Target, a DUF2693 domain-containing protein from Bacteroidales: MKKQVTVTKENREFLEKAFKVSSVMIWKALTFESDTDLARRIRKLAVERGGIEMCFCPVLETMHDSDGYMRQYLPNGVMLEFNKNDGNGSVFFKGKEVRHYDQVMVSEIKFIQGWAMTLK

Starting design, a 66-residue minibinder: MEKSLEELFEEFFDSQDPDEMEKLAKEILKRARGMSLRSLFGRINFFFFGSYENFYFLSYFLFSDQ

The predicted pose of the binder on its target:
């Protein structure tokens, strides 16, 4: 499973300046490739400025072609699940599928994420 | 002249330079905005020959810069 903290480009540039490190160091911190004290401080500030932790379960690490899911865990308890084999998506909240999308377009991902963050 | 999406994928998965990978990932995703997720990952599977790091790198930008 791969984790990362997603941030806007503006906030990524802010982090570079605040910690006086390269964009590569920010990327390593936000993708959990580094776990130094500095990397943990970078991630903490990123989350404080609205960064969202995400987890990926890429199919390429499994022997099952039908298990090609990408899952994003939002801070409000929502889980987004996208199936790379059929292109469908699902929104799970409180253990139930609350919305389903057929044939998700790449451009729709930000809209789906935005709506999902409104769930309480 | 602009490189084809196939050429961008080939260069992206061959690269080990994070700055080059970032530029390629952003261009790939810009061109992919009119694609379905199924089509995008179908092309990734067609060009992908075992670099999980590059796959995770592209996934980072798919979910962070939209």
């Amino acid at each position: 499973m791969k984790k990362q903290v997603t941030v806007t480009k503006e906030n990524r540039e802010f982090l570079e300046k605040a910690f006086k490190v390269s964009s590569v160091m920010i990327w390593k911190a936000l993708t959990f490739e580094s776990d130094t004290d500095l990397a943990r401080r970078i991630r903490k500030l990123a989350v404080e400025r609205g960064g969202i932790e995400m987890c990926f379960c890429p199919v390429l690490e499994t022997m099952h072609d039908s298990d090609g899911y990408m899952r994003q865990y939002l801070p409000n308890g929502v889980m987004l699940e996208f199936n790379k084999n059929d292109g469908n998506g699902s929104v799970f909240f409180k253990g139930k599928e609350v919305r389903h999308y057929d044939q998700v377009m790449v451009s729709e991902i930000k809209f789906i994420q935005g709506w999902a963050m409104t769930l309480k | 002249m602009e490189k084809s999406l196939e050429e961008l994928f080939e260069e992206f998965f061959d690269s080990q330079d994070p700055d080059e990978m970032e530029k390629l990932a952003k261009e790939i995703l810009k061109r992919a905005r009119g694609m379905s997720l199924r089509s995008l990952f179908g092309r990734i599977n067609f060009f992908f020959f075992g670099s999980y790091e590059n796959f995770y790198f592209l996934s980072y930008f798919l979910f962070s810069d939209q």

The site includes the target's hydrophobic Met70, Phe82, Val104, Val106 and Ile109, along with Lys84 and Asp86. Target helices also present Val24, Trp27 and the charged Lys9, Arg12, Glu13, Glu16 and Lys28. The starting binder meets this surface mainly through helices 3 and 4. All structures are computed, and each effect on binding is a model's estimate rather than a measurement.

The first step is Tyr52Pro, in helix 4, where the tyrosine has no consistent contact with the target. Relative to the starting design, the edit seems to leave predicted complex formation unaffected. The binder shifts, Pro52 meets target Phe56, and contacts elsewhere are both gained and lost, perhaps cancelling out. The starting design remains the working design.

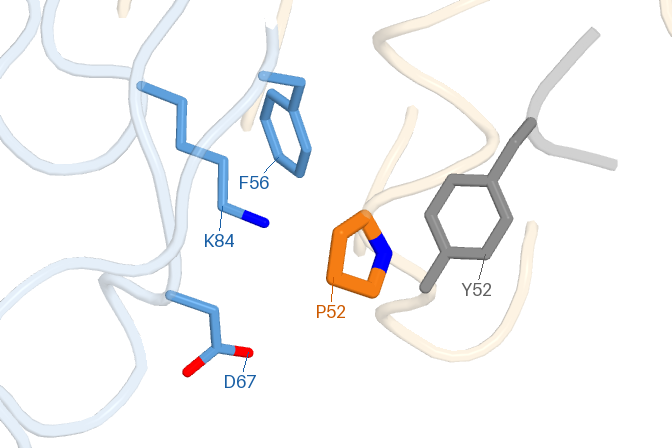
Tyr52Pro, with the old binder overlaid on the new pose, the old side chain gray, the new one orange, and target Phe56, Asp67 and Lys84 blue. Here and below, any dashes link polar atoms that lie close in one sampled model; the text follows the consensus of the predictions, so the two can differ.

Phe63Leu changes a helix 4 residue that rests against target Met54, Met70, Phe82 and Ile109. The variant's predicted affinity is higher than the working design's. In a shifted pose, leucine keeps all but Met54, adds target Gln72, and forms backbone hydrogen bonds to target Gln72 and Gln113. The smaller side chain may let the helix settle more comfortably. The edit is carried forward.

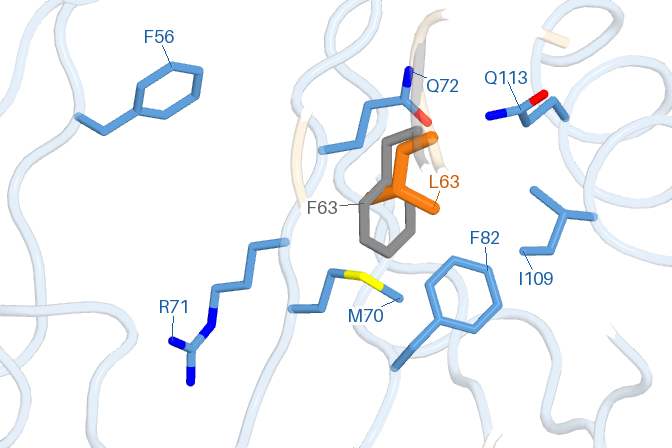
Phe63Leu among target Met70, Gln72, Phe82, Ile109 and Gln113.

Leu63Trp replaces that leucine, now seated against target Met70, Gln72, Phe82 and Ile109. Once it is introduced, the design is predicted to become a far weaker binder. The model cannot place the variant reliably, so its contacts are unknown. Since leucine also outperforms phenylalanine, space here is probably limited. Leucine stays.

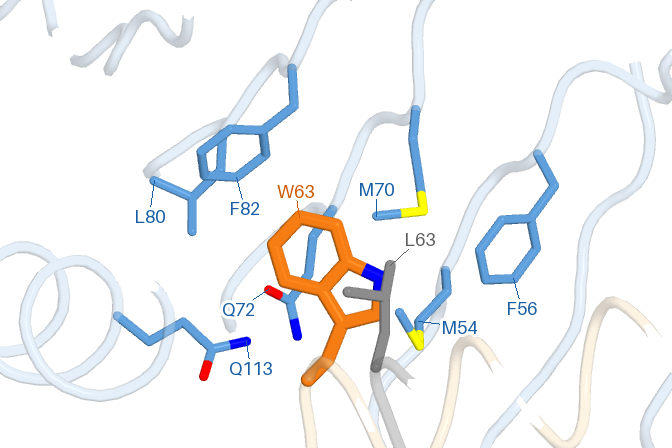
Leu63Trp with target Met54, Met70, Gln72, Leu80 and Phe82.

Leu62Asn alters the neighboring residue, which touches target Met70 and Ile109. With this edit, the binder is expected to grip the target worse. It adopts a different pose in which asparagine finds no lasting partner, suggesting that a polar amide suits this hydrophobic surface poorly. The edit is dropped.

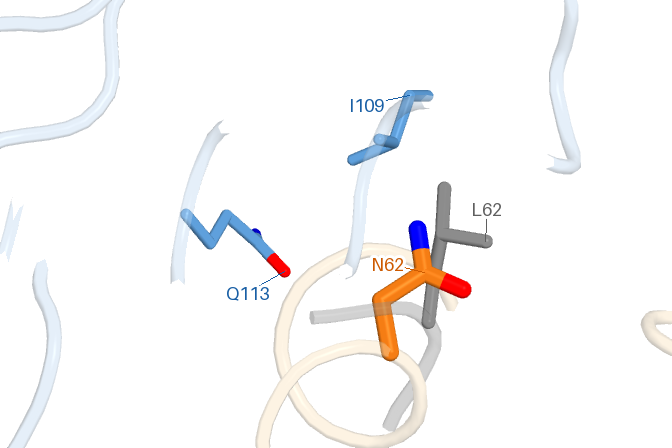
Leu62Asn near target Ile109 and Gln113, with the old binder overlaid on the new pose.

Ser59Glu, also in helix 4, replaces a serine that touches target Met70 and hydrogen-bonds to target Lys84. Relative to the working design, it seems to favor complex formation in the model. Glutamate lies against both residues and forms a salt bridge with the lysine, a charge pairing that likely explains the gain. It joins the working design.

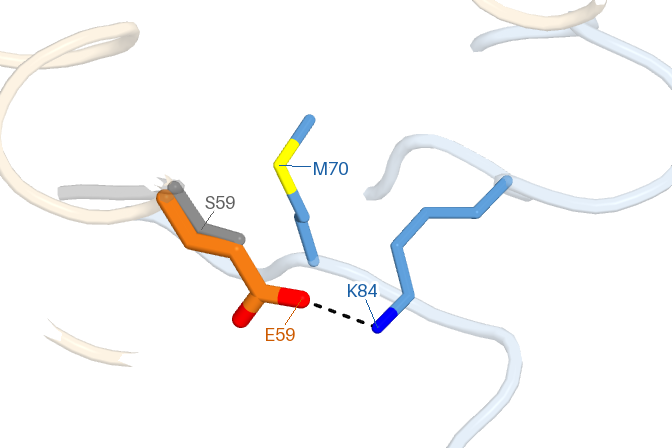
Ser59Glu beside target Met70 and Lys84.

Ala32Ser changes a helix 2 residue that only grazes target Val106. The variant's computed affinity is about the same as the working design's. Serine makes equally slight contact, so its hydroxyl apparently has little to engage. Alanine stays.

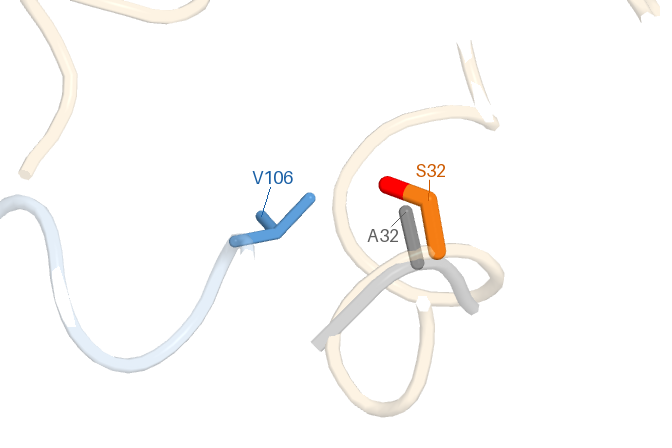
Ala32Ser beside target Val106.

Tyr60His exchanges a helix 4 ring that leans on target Trp27. The design becomes a weaker binder in the prediction. Histidine still meets the tryptophan, but contacts elsewhere disappear, including the salt bridge from binder Asp65 to target Lys9. The smaller, more polar ring may brace the helix less well. Tyrosine is retained.

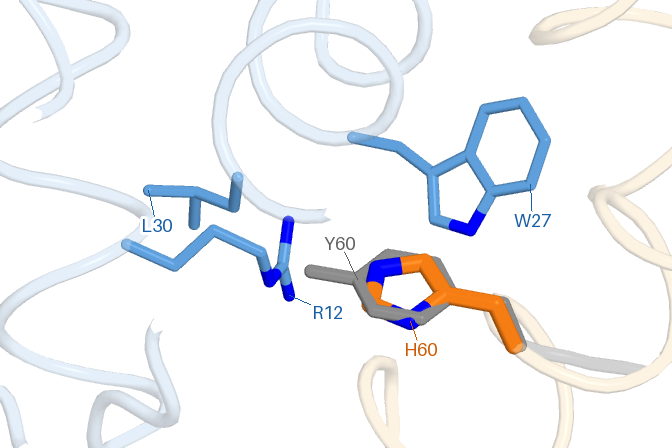
Tyr60His with target Arg12, Trp27 and Leu30.

Arg38Lys, in helix 3, replaces an arginine lying against target Asp86. The binder's modelled grip is about the same. Lysine preserves both the contact and the positive charge, which probably makes the two interchangeable here. The working design is unchanged.

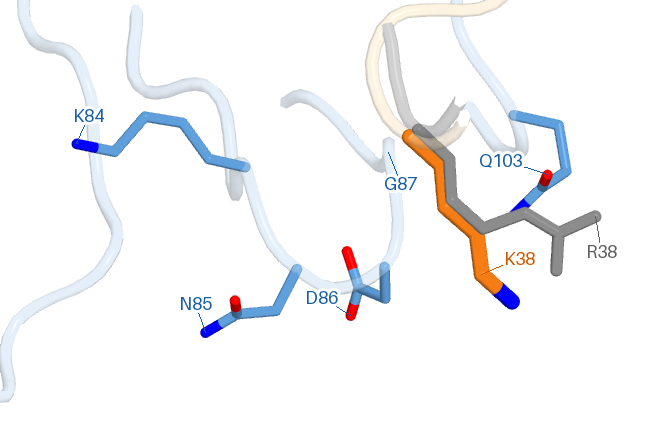
Arg38Lys near target Asn85, Asp86 and Gln103.

Glu53Lys reverses the charge of a helix 4 residue that touches target Trp27 and forms a salt bridge with target Lys28. Relative to the working design, the edit is predicted to disfavor complex formation. The pose shifts, the new lysine has no stable contact, and binder Tyr56 also leaves target Trp27. Loss of the charge pair is a likely cause, and glutamate stays.

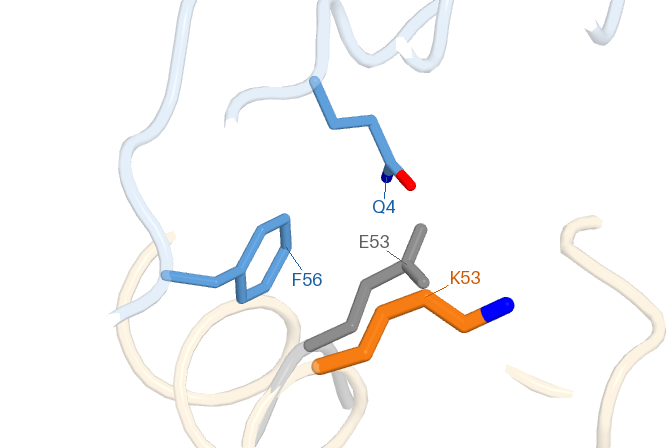
Glu53Lys with target Gln4 and Phe56, the old binder overlaid on the new pose.

Phe57Ser edits a helix 4 residue that covers target Val24 and Trp27. Compared with the working design, the variant has lower predicted affinity. Serine holds neither partner, and binder Met21 also loses target Val24. This patch seems to need a large nonpolar side chain, and the edit is set aside.

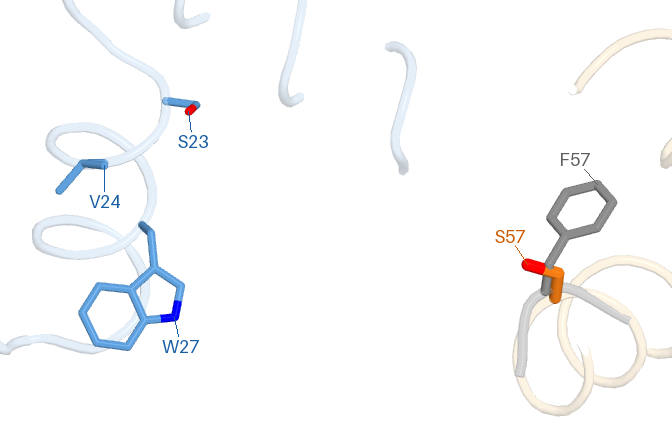
Phe57Ser beside target Ser23, Val24 and Trp27.

Glu59Asn replaces the glutamate that rests on target Met70 and pairs with target Lys84. Once it is introduced, the modelled binder becomes far weaker. Asparagine keeps the methionine contact but loses the lysine, and binder Asp65 loses its bridge to target Lys9, though a few contacts appear elsewhere. With serine also behind glutamate, charge and reach both plausibly matter. Glu59 remains.

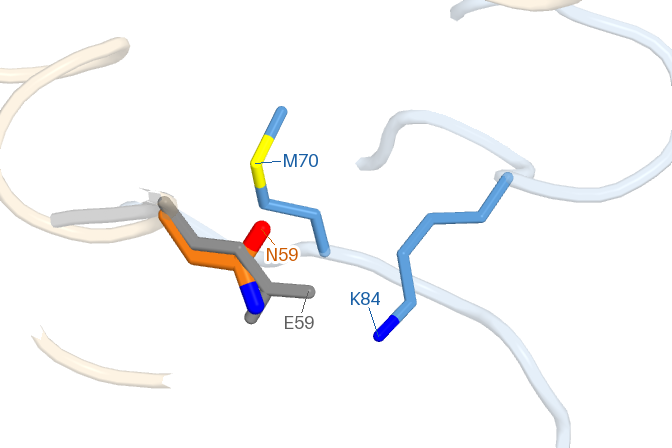
Glu59Asn beside target Met70 and Lys84.

Asp65Phe lies in the binder's C-terminal tail, where aspartate forms salt bridges with target Lys9 and Arg12 while sitting near the like-charged target Glu13. With this edit, the binder is predicted to grip worse. Phenylalanine makes no persistent contact, so losing the bridges apparently costs more than any relief from repulsion returns. Aspartate is kept.

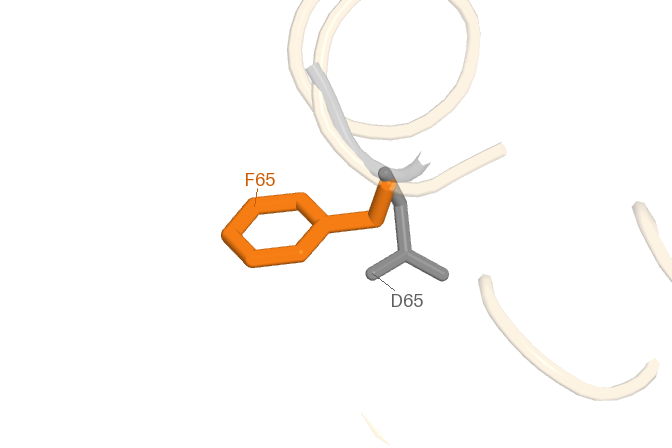
Asp65Phe, with the old binder overlaid on the new pose and no target residue near enough to draw.

Glu53Gln puts a neutral amide in place of the acid that engages target Trp27 and Lys28. Relative to the working design, it seems to disfavor the computed complex. The binder shifts, and glutamine merely brushes target Gln4. Because glutamine is nearly the size of glutamate and lysine also does worse, the negative charge is probably what counts. Glu53 stays.

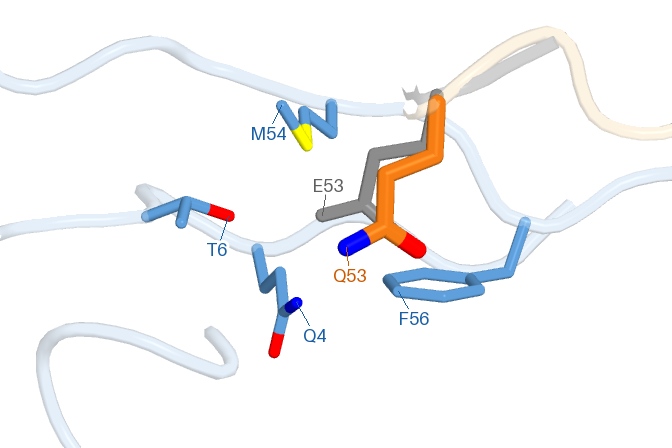
Glu53Gln with target Gln4, Thr6, Met54 and Phe56, the old binder overlaid on the new pose.

Asp19Tyr changes a helix 2 residue in marginal contact with target Ser22. The variant's predicted affinity is far higher than the working design's. Tyrosine lies against target Val21 and Ser22 and hydrogen-bonds to the backbone of target Lys20. Binder Tyr56, Phe57 and Phe61 gain contacts, while Glu59 and Leu63 lose some packing. The ring and its hydroxyl plausibly anchor helix 2 to this target loop. The edit is carried forward.

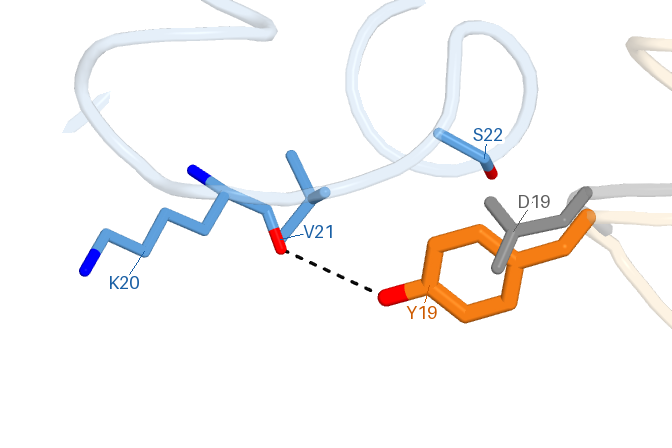
Asp19Tyr beside target Lys20, Val21 and Ser22.

Phe41Glu replaces a helix 3 ring that sits against target Met70 and Lys84. The design becomes a far weaker binder by prediction, and no trustworthy pose emerges to explain why. One possibility is that the edit trades hydrophobic packing for a partly buried charge that the nearby lysine cannot offset. Phenylalanine stays.

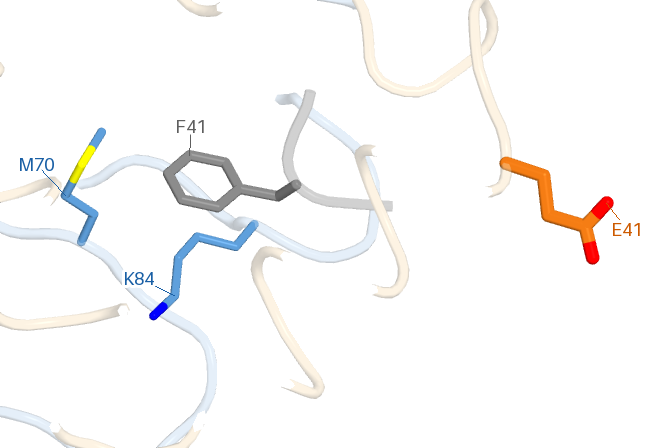
Phe41Glu with target Met70 and Lys84, the variant overlaid on the earlier design's pose.

Arg38Lys is tried again on the current working design, whose arginine still touches target Asp86. The binder is expected to grip about the same. Lysine again keeps that contact, suggesting that either basic side chain serves. The edit is not adopted.

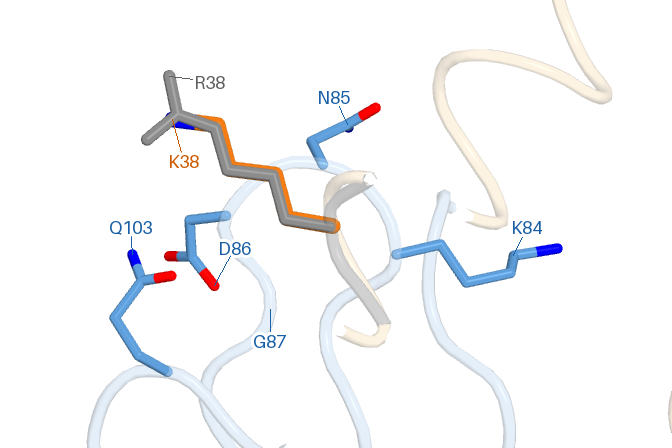
Arg38Lys with target Lys84, Asp86 and Gly87.

The best design overall carries Asp19Tyr/Ser59Glu/Phe63Leu and is predicted to bind far better than the start, with a confidently modelled interface.

Its sequence: MEKSLEELFEEFFDSQDPYEMEKLAKEILKRARGMSLRSLFGRINFFFFGSYENFYFLEYFLLSDQ

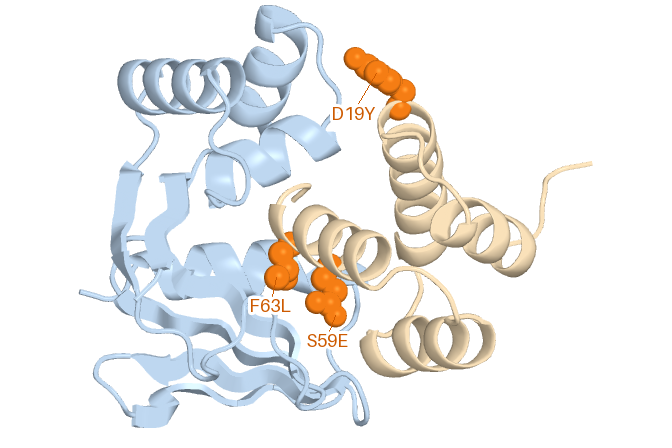
The whole final complex, with the target pale blue, the binder pale orange, and side chains that differ from the start as orange spheres.

The predictions favor a binder that covers two hydrophobic patches. Around target Met70, Phe82 and Ile109, they prefer binder Phe41, Leu62 and a leucine at 63. Around target Val24 and Trp27, they prefer the large rings of binder Phe57 and Tyr60, with Tyr19 extending the interface onto the target's Lys20 to Ser22 loop. Binder Met35 and Leu37 also make backbone hydrogen bonds with target Val106 and Val104, though no edit tests them.

The predictions also favor acidic binder residues facing the target's basic ones: Glu53 for Lys28, Glu59 for Lys84, and Asp65 for Lys9 and Arg12. They argue against removing these charges, placing a bulky aromatic at binder position 63, or using smaller, more polar side chains at 41, 57, 60 and 62. Binder positions 32, 38 and 52 tolerate the edits tried, with no predicted gain.